The target was an Lrp/AsnC family transcriptional regulator from the Terrabacteria group.

Target sequence: MIQLDETDQAILLELQKDCRQTYADIAHKVGLSAATVHARVKNLERRSIIQGYSARVNAAALGLSTLAFIQVRLENNSNCMLVAPNFIQFPEVEECHSIAGDVDVMLKVRTPNPHALEMLLYRVKQVPGVVRTNTLVTLSTAFEHQPLEPTQNA

Starting nanobody, numbered sequentially along its chain: EVQLLESGGGEVQPGGSLRLSCAASGFTISSYTMSWYRQAPGKQREWVSIITTGGRIGYAESVKGRFTISRDNAKNTLYLQMSSLRAEDTAVYYCARLNIETDDSGKITLSYYWGQGTLVTVKP

Computed backbone of the complex, before any changes:
Amino acid sequence: MIQLDETDQAILLELQKDCRQTYADIAHKVGLSAATVHARVKNLERRSIIQGYSARVNAAALGLSTLAFIQVRLENNSNCMLVAPNFIQFPEVEECHSIAGDVDVMLKVRTPNPHALEMLLYRVKQVPGVVRTNTLVTLSTAFEHQPLEPTQNA
Amino acid sequence: EVQLLESGGGEVQPGGSLRLSCAASGFTISSYTMSWYRQAPGKQREWVSIITTGGRIGYAESVKGRFTISRDNAKNTLYLQMSSLRAEDTAVYYCARLNIETDDSGKITLSYYWGQGTLVTVKP
């Protein structure tokens, strides 16, 4: 069951903004006791609504200044369910999505520079079943990783 | 001889948990990409989870958040921790070693070495 009340929604918003807040900090902001926040968070973790905690890292600080999206068209066959094993081995690939439409897969990738992106594209094209690719290089990123606002039917 | 031997299957109630094990012999598990697949009666075998030599992990959407893949290199064993089990998880679960071959022209060929499977039954 994926029922979220207004209290859970408020807690999830605060955690998405800053997961290093204490339960007391969150409780103060949402008008609850720290014990209530603690219990709610543990429940959300057990239900896998909170799937984990991690740091966000500035990609440019790691020397990964090129962000691109690679659209991949695969051969028509029953093996499209094997796509994730083919792409997860590329460390440049941050996200891999199956999509509906004219292409089959969308890869979010980060590389140090356009030359490194070119080298990644060569390797992606060598993956069995890849027919063609289309690469969309970002020029700038206005925003990323904004908090997700729960809907009323979540 | 390369051998993959799954264990840990059985019957479980909905919402229950099981841990599957895959004991590997004849090769070092940390040197290969390893994965779990499953096959329900009358259906095609489907991918469940994967762990690469570098430790990157992927999950099929249907199991994300409920299943956890891991390995113990000292025991040369791959695991699948399953929780919040549902009737649709009923299947024979297979451990697989992924072999990646690159020929002289740069062409990649993928093949699999499969275990025998272990049955997981989630009662309706």
């Amino acid at each position: 069951m994926i029922q979220l009340d207004e209290t859970d929604q408020a807690i999830l918003l605060e955690l998405q903004k800053d997961c290093r807040q204490t339960y007391a900090d969150i409780a103060h902001k949402v008008g609850l006791s720290a014990a209530t926040v603690h219990a709610r968070v543990k429940n959300l973790e057990r239900r896998s609504i909170i799937q984990g905690y991690s740091a966000r890292v500035n990609a440019a600080a790691l020397g990964l200044s090129t962000l691109a999206f690679i659209q991949v068209r695969l051969e028509n066959n029953s093996n499209c369910m094997l796509v994730a094993p083919n792409f997860i081995q590329f460390p440049e690939v941050e996200e891999c999505h199956s999509i509906a439409g004219d292409v089959d897969v969308m890869l979010k990738v980060r590389t140090p520079n356009p030359h490194a992106l070119e080298m990644l594209l060569y390797r992606v094209k060598q993956v069995p079943g890849v027919v063609r690719t289309n690469t969309l290089v970002t020029l700038s990123t206005a925003f990323e990783h904004q908090p997700l606002e729960p809907t009323q039917n979540a | 001889e390369v051998q993959l031997l799954e264990s840990g299957g059985g019957e479980v109630q909905p919402g229950g948990s099981l841990r599957l094990s895959c004991a590997a012999s004849g090769f070092t598990i940390s040197s290969y990409t390893m994965s779990w697949y499953r096959q329900a009666p009358g259906k095609q075998r489907e991918w469940v989870s994967i762990i690469t030599t570098g430790g990157r992990i992927g999950y099929a959407e249907s199991v994300k958040g409920r299943f956890t893949i891991s390995r113990d290199n000292a025991k040369n064993t791959l695991y699948l921790q399953m929780s919040s089990l549902r009737a649709e998880d009923t299947a024979v679960y297979y451990c697989a070693r992924l072999n990646i071959e690159t020929d002289d022209s740069g062409k990649i060929t993928l093949s699999y070495y499969w275990g025998q499977g272990t049955l997981v039954t989630v009662k309706p």

Nothing was measured in the lab: every structure and every effect on binding was a computational prediction.

## Variant 1: G106R+I108F

Both substitutions were in the binder's CDR3, where Gly106 grazed target Gln126 and Ile108 rested against target Gln126 and Pro128. According to the model, the pair likely diminished binding, so the starting design remained the incumbent. The variant could not be placed reliably on the target. Extra bulk may have crowded this patch, but neither substitution was isolated.

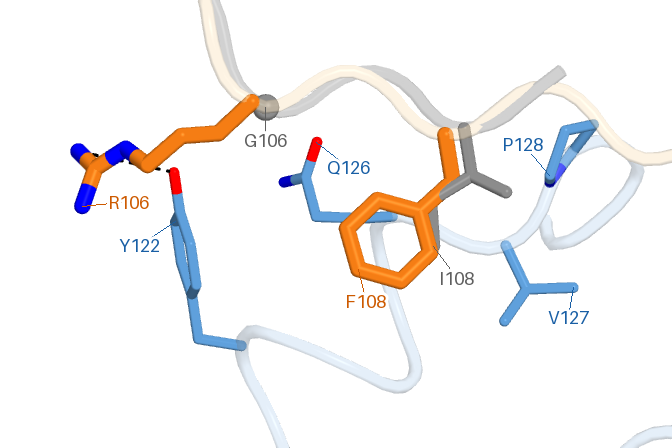
G106R+I108F near target Tyr122, Gln126, Val127 and Pro128, with old side chains gray, new ones orange and target residues blue. Each close-up shows one of several predicted models, with close polar atoms joined by dashes; the description keeps to bonds found in a majority of the models.

## Variant 2: R56W+I100Y

In CDR2, Arg56 hydrogen-bonded to the backbone of target Ile88, Phe90 and Val93 and lay against Ile88 and Pro91. In CDR3, Ile100 contacted target Gln89. The pair was predicted to make the nanobody bind far worse, and no dependable complex emerged. Arginine can donate hydrogen bonds to several backbone carbonyls at once, which tryptophan cannot match. That was a plausible cause, although I100Y may have contributed.

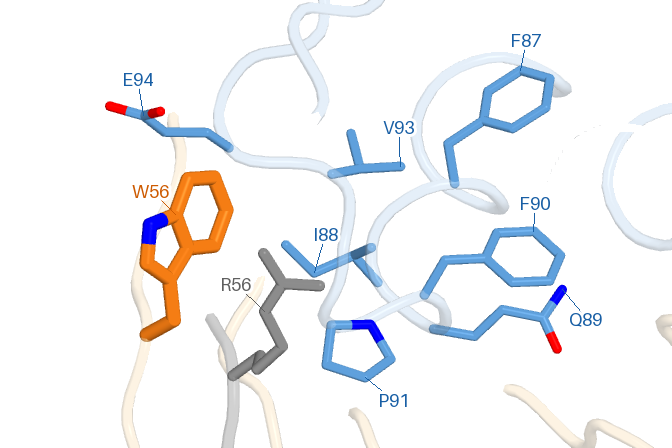
R56W beside target Ile88, Phe90, Pro91 and Val93.

## Variant 3: Y112W

Tyr112 in CDR3 made only glancing contact with target Leu82. With Y112W, the predicted affinity trailed the incumbent's. The binding geometry became uncertain, leaving no contacts to explain the loss, though the larger ring may have fitted poorly at the edge of the interface.

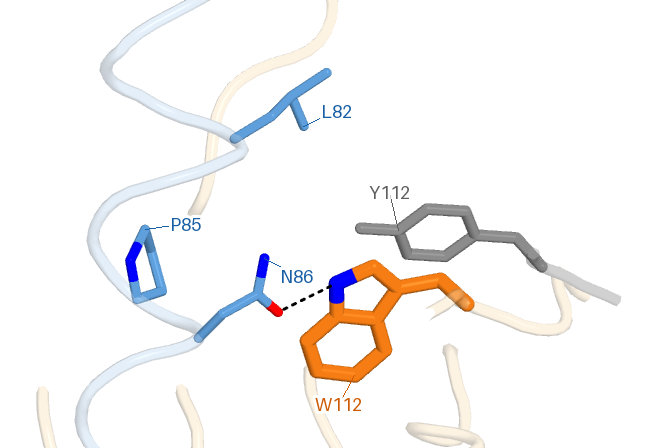
Y112W near target Leu82, Pro85 and Asn86.

## Variant 4: G58F+Y112F

Gly58 in CDR2 just reached target Ile88, while Tyr112 in CDR3 brushed target Leu82. The computed effect on binding was strongly negative, with no trustworthy bound arrangement. Adding a whole ring at position 58 was a bigger change than removing a hydroxyl at 112, but this variant could not separate them.

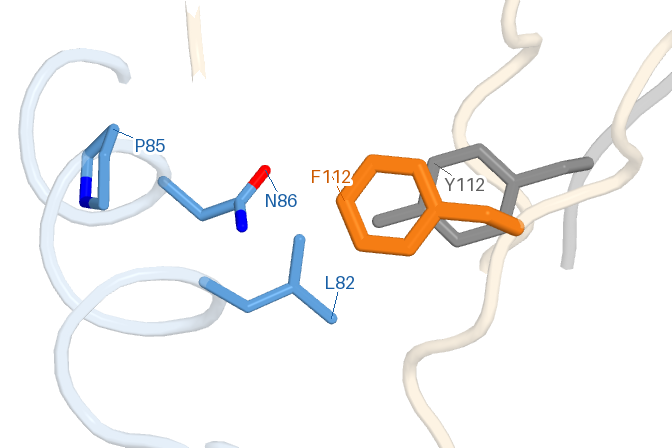
Y112F near target Leu82, Pro85 and Asn86.

## Variant 5: I29F+L110I

Ile29 in CDR1 had no consistent target contact, and Leu110 in CDR3 sat against target Pro128. Modelled target engagement improved, and this variant became the incumbent.

Ile110 kept the Pro128 contact and added target Asn86, while binder Thr52 gained packing against target Ile88. Moving the side chain's branch closer to the backbone may have suited the surface between Asn86 and Pro128. Phe29 made no steady contact either, but an indirect contribution through loop shape could not be excluded.

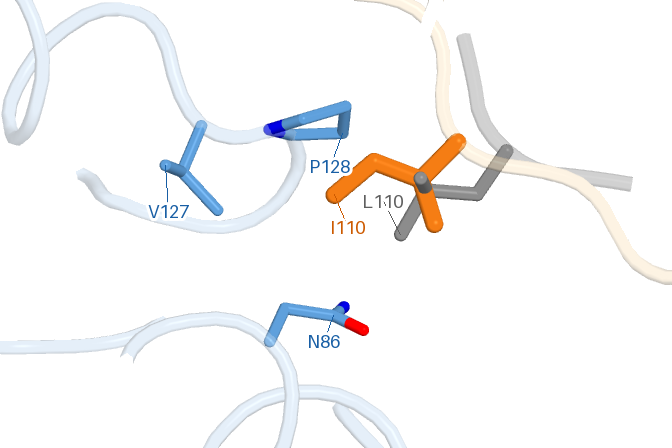
L110I with target Asn86, Val127 and Pro128.

## Variant 6: T52M+I110Q

Thr52 in CDR2 now leaned on target Ile88, and binder Ile110 spanned target Asn86 and Pro128. The model indicated that the pair likely diminished binding sharply, and it gave no reliable placement. Methionine may have been too long for the space beside Ile88, or glutamine too polar for the proline ring.

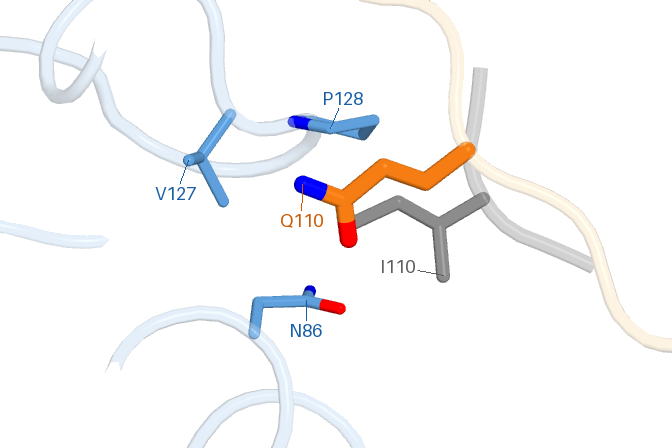
I110Q with target Asn86, Val127 and Pro128.

## Variant 7: T52K+I110W

The same binder residues changed again: Thr52 against target Ile88, and Ile110 against target Asn86 and Pro128. These replacements were predicted to make the nanobody bind much worse, and the complex was unresolved. A charge beside a hydrophobic side chain or a bulky indole in an isoleucine's space could each have been responsible.

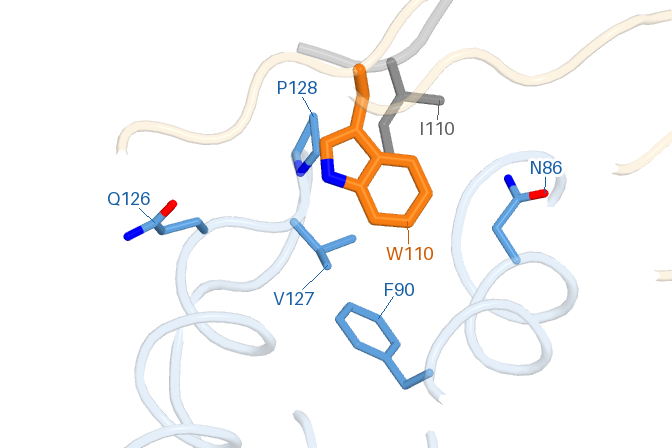
I110W among target Asn86, Phe90, Gln126, Val127 and Pro128.

## Variant 8: G58F

Here binder Gly58, which skimmed target Ile88, was replaced alone. The expected affinity fell far below the incumbent's, and no convincing complex formed in the model. G58F therefore did not need Y112F to do damage. The site probably lacked room for a ring, or depended on glycine's backbone flexibility.

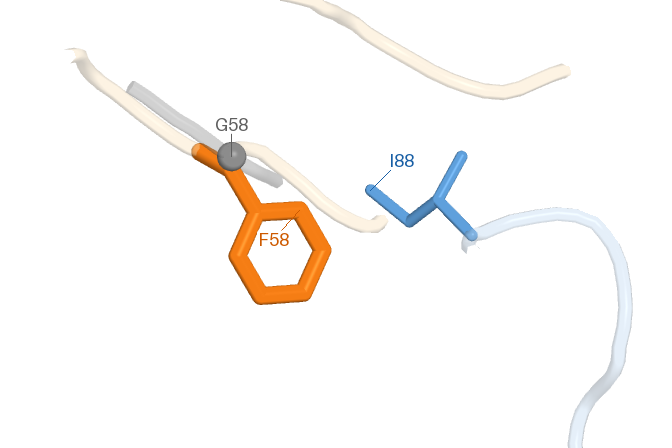
G58F beside target Ile88.

## Variant 9: T33I

Thr33 in CDR1 both hydrogen-bonded to and packed against target Gln89. The predicted effect of T33I on binding was positive, and it was carried forward.

Ile33 lost the hydrogen bond but kept the packing. Isoleucine shares threonine's beta branching and offers more nonpolar surface, which may have covered the glutamine's methylene groups better. An exposed hydrogen bond often contributes little because water competes for both partners.

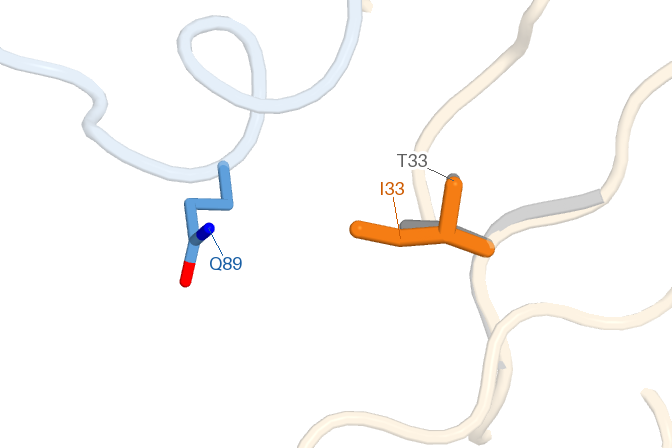
T33I beside target Gln89.

## Variant 10: I33L+K107A

Binder Ile33 lay against target Gln89, and Lys107 in CDR3 lightly touched target Gln126. Computed engagement was greatly reduced relative to the incumbent, without a clear binding mode. Losing the beta branch at 33 could have spoiled the fit, but removing the lysine was an equally open explanation.

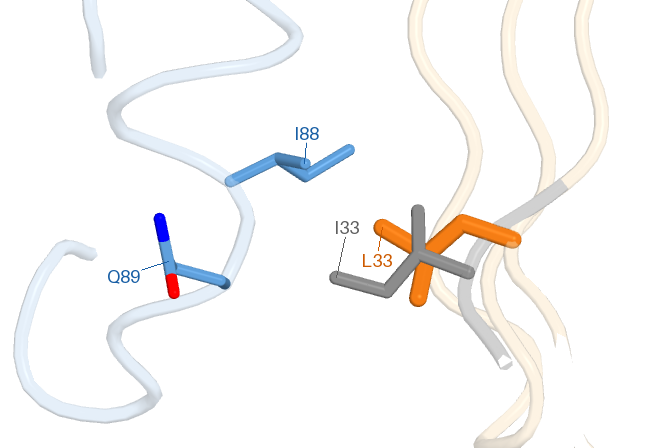
I33L near target Ile88 and Gln89.

## Variant 11: R56I+K107Y

Binder Arg56 held the backbone of target Ile88, Phe90 and Val93, whereas binder Lys107 only grazed target Gln126. By the model's account, the pair likely weakened binding severely, and its position on the target was uncertain. Isoleucine's side chain cannot hydrogen-bond, so this again suggested a need for the arginine, although Arg56 was never replaced alone.

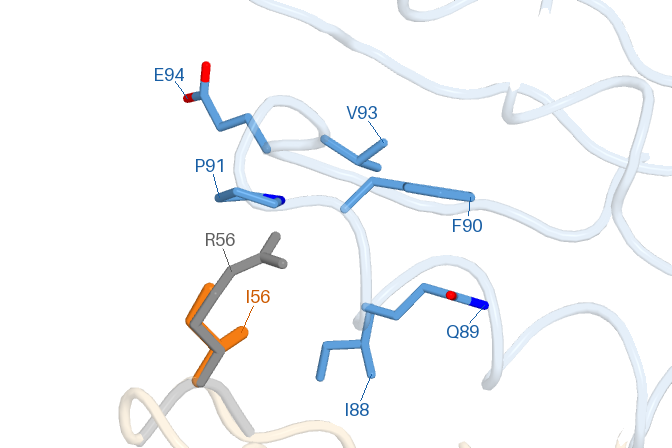
R56I, laid onto the earlier design's pose, near target Ile88, Phe90, Pro91 and Val93.

## Variant 12: K107S

This substitution changed only binder Lys107, with its marginal contact to target Gln126. It was predicted to make the nanobody bind worse. Ser107 touched Gln126 just as lightly, so the contacts did not explain the loss. Lysine's charge or its influence on CDR3 conformation might have mattered.

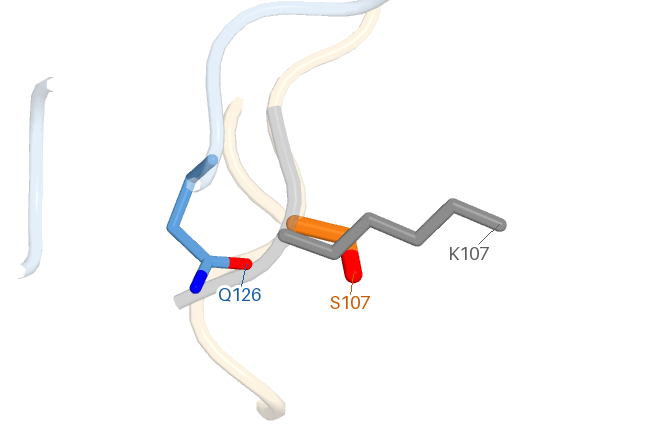
K107S beside target Gln126.

## Variant 13: L98K+Y112N

In CDR3, Leu98 scarcely reached target Asn86, and Tyr112 brushed target Leu82 and Asn86. The predicted affinity exceeded the incumbent's, and both substitutions were kept.

Lys98 formed a hydrogen bond to Asn86, while Asn112 had no persistent target contact. A long side chain ending in a donor seemed a better partner for asparagine than leucine had been, though this comparison alone could not divide the credit.

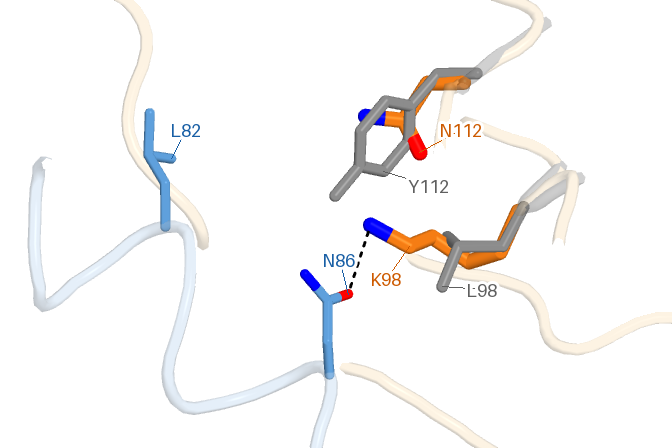
L98K+Y112N with target Leu82 and Asn86.

## Variant 14: N99D

Asn99 in CDR3 had no regular contact with the target. The computed effect of N99D was about neutral, so the incumbent kept its asparagine. Asp99 also stayed out of the interface, which probably explained why the added charge made little difference.

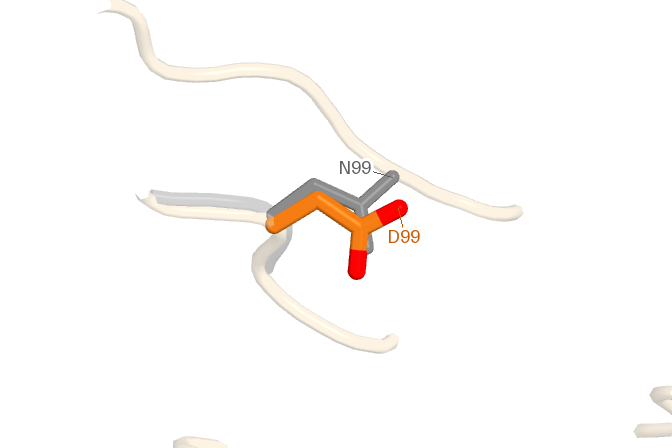
N99D, with no target residue close enough to be drawn.

## Variant 15: K98L

This reversion removed binder Lys98, the hydrogen-bond partner of target Asn86, while retaining Asn112. Modelled engagement dropped far below the incumbent's.

Leu98 made only faint contact with Asn86, and binder Ile108 lost its packing against target Pro128. This isolated the lysine's value in this background and suggested that its hydrogen bond also helped seat the rest of CDR3.

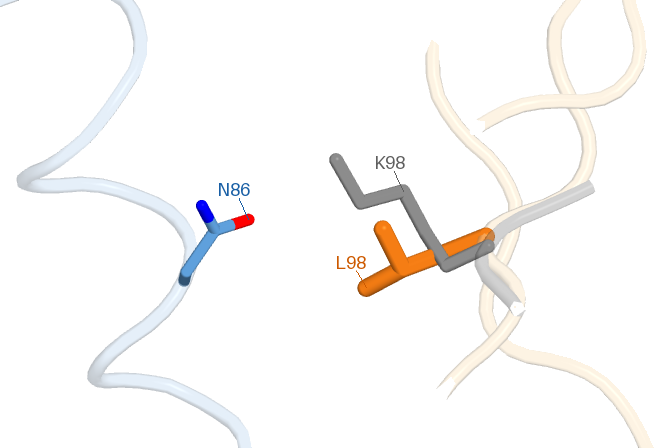
K98L beside target Asn86.

## Variant 16: I100T+K107R

Binder Ile100 rested on target Gln89, and binder Lys107 skimmed target Gln126. The prediction was that the pair likely diminished binding by a wide margin.

Thr100 hardly reached Gln89, while Arg107 remained as peripheral as the lysine. Lost packing at 100 was the visible explanation, but K107S had shown that position 107 could matter without any change in contacts.

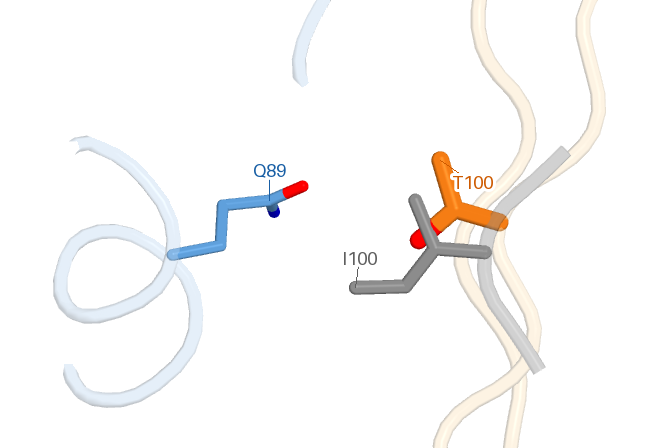
I100T beside target Gln89.

## Variant 17: F29I+K98L

Two binder residues reverted: Phe29, which had no steady target contact, and Lys98, which hydrogen-bonded to target Asn86. Together the reversions were predicted to make the nanobody bind far worse, and no reliable complex resulted. K98L alone had already caused a large loss, so the contribution of Phe29 remained unsettled.

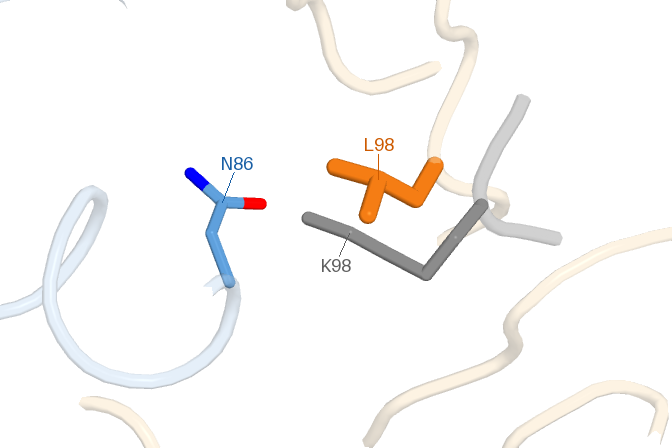
K98L near target Asn86.

## What the predictions favored

The best design was variant 13, carrying I29F+T33I+L98K+L110I+Y112N. It had a confidently modelled interface and was predicted to bind far better than the starting nanobody.

Final sequence: EVQLLESGGGEVQPGGSLRLSCAASGFTFSSYIMSWYRQAPGKQREWVSIITTGGRIGYAESVKGRFTISRDNAKNTLYLQMSSLRAEDTAVYYCARKNIETDDSGKITISNYWGQGTLVTVKP

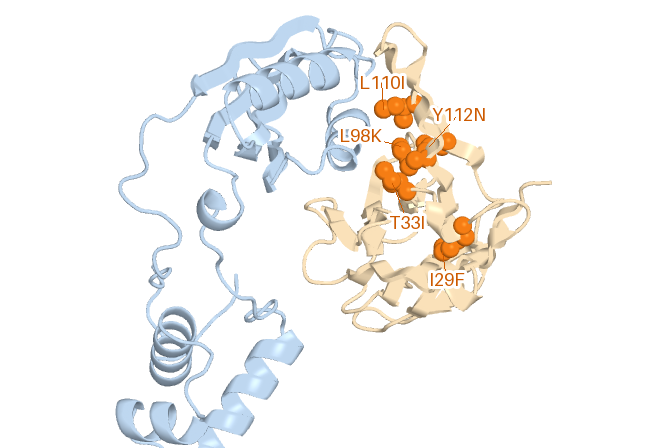
The final complex, with the target pale blue, the binder pale orange and side chains that differ from the start shown as orange spheres.

The predictions favored compact side chains over the target's Pro85 to Gln89 helical stretch and around Pro128. Binder Ile33 and Ile100 met target Gln89, Ile50 covered target Pro85 and Ile88, and Thr52 also contacted Ile88. Binder Ile108 lay on target Gln126 and Pro128, and Ile110 bridged target Asn86 and Pro128. The framework contributed through positions that were never varied: Tyr37 on target Leu82, Trp47 on target Pro85, and a backbone hydrogen bond from Gly65 to target Ser48.

They also favored two long hydrogen-bond donors on the binder: Lys98 for target Asn86, and Arg56 for the backbone of target Ile88, Phe90 and Val93. A single reversion supported Lys98, whereas the case for Arg56 rested on its contacts and on paired substitutions.

The clearest binder changes to avoid were phenylalanine at 58, leucine at 98, serine at 107 and tryptophan at 112. Less directly, the predictions argued against long side chains at 52, aromatic rings at 100, 108 or 110, and polar replacements for Ile100 or Ile110.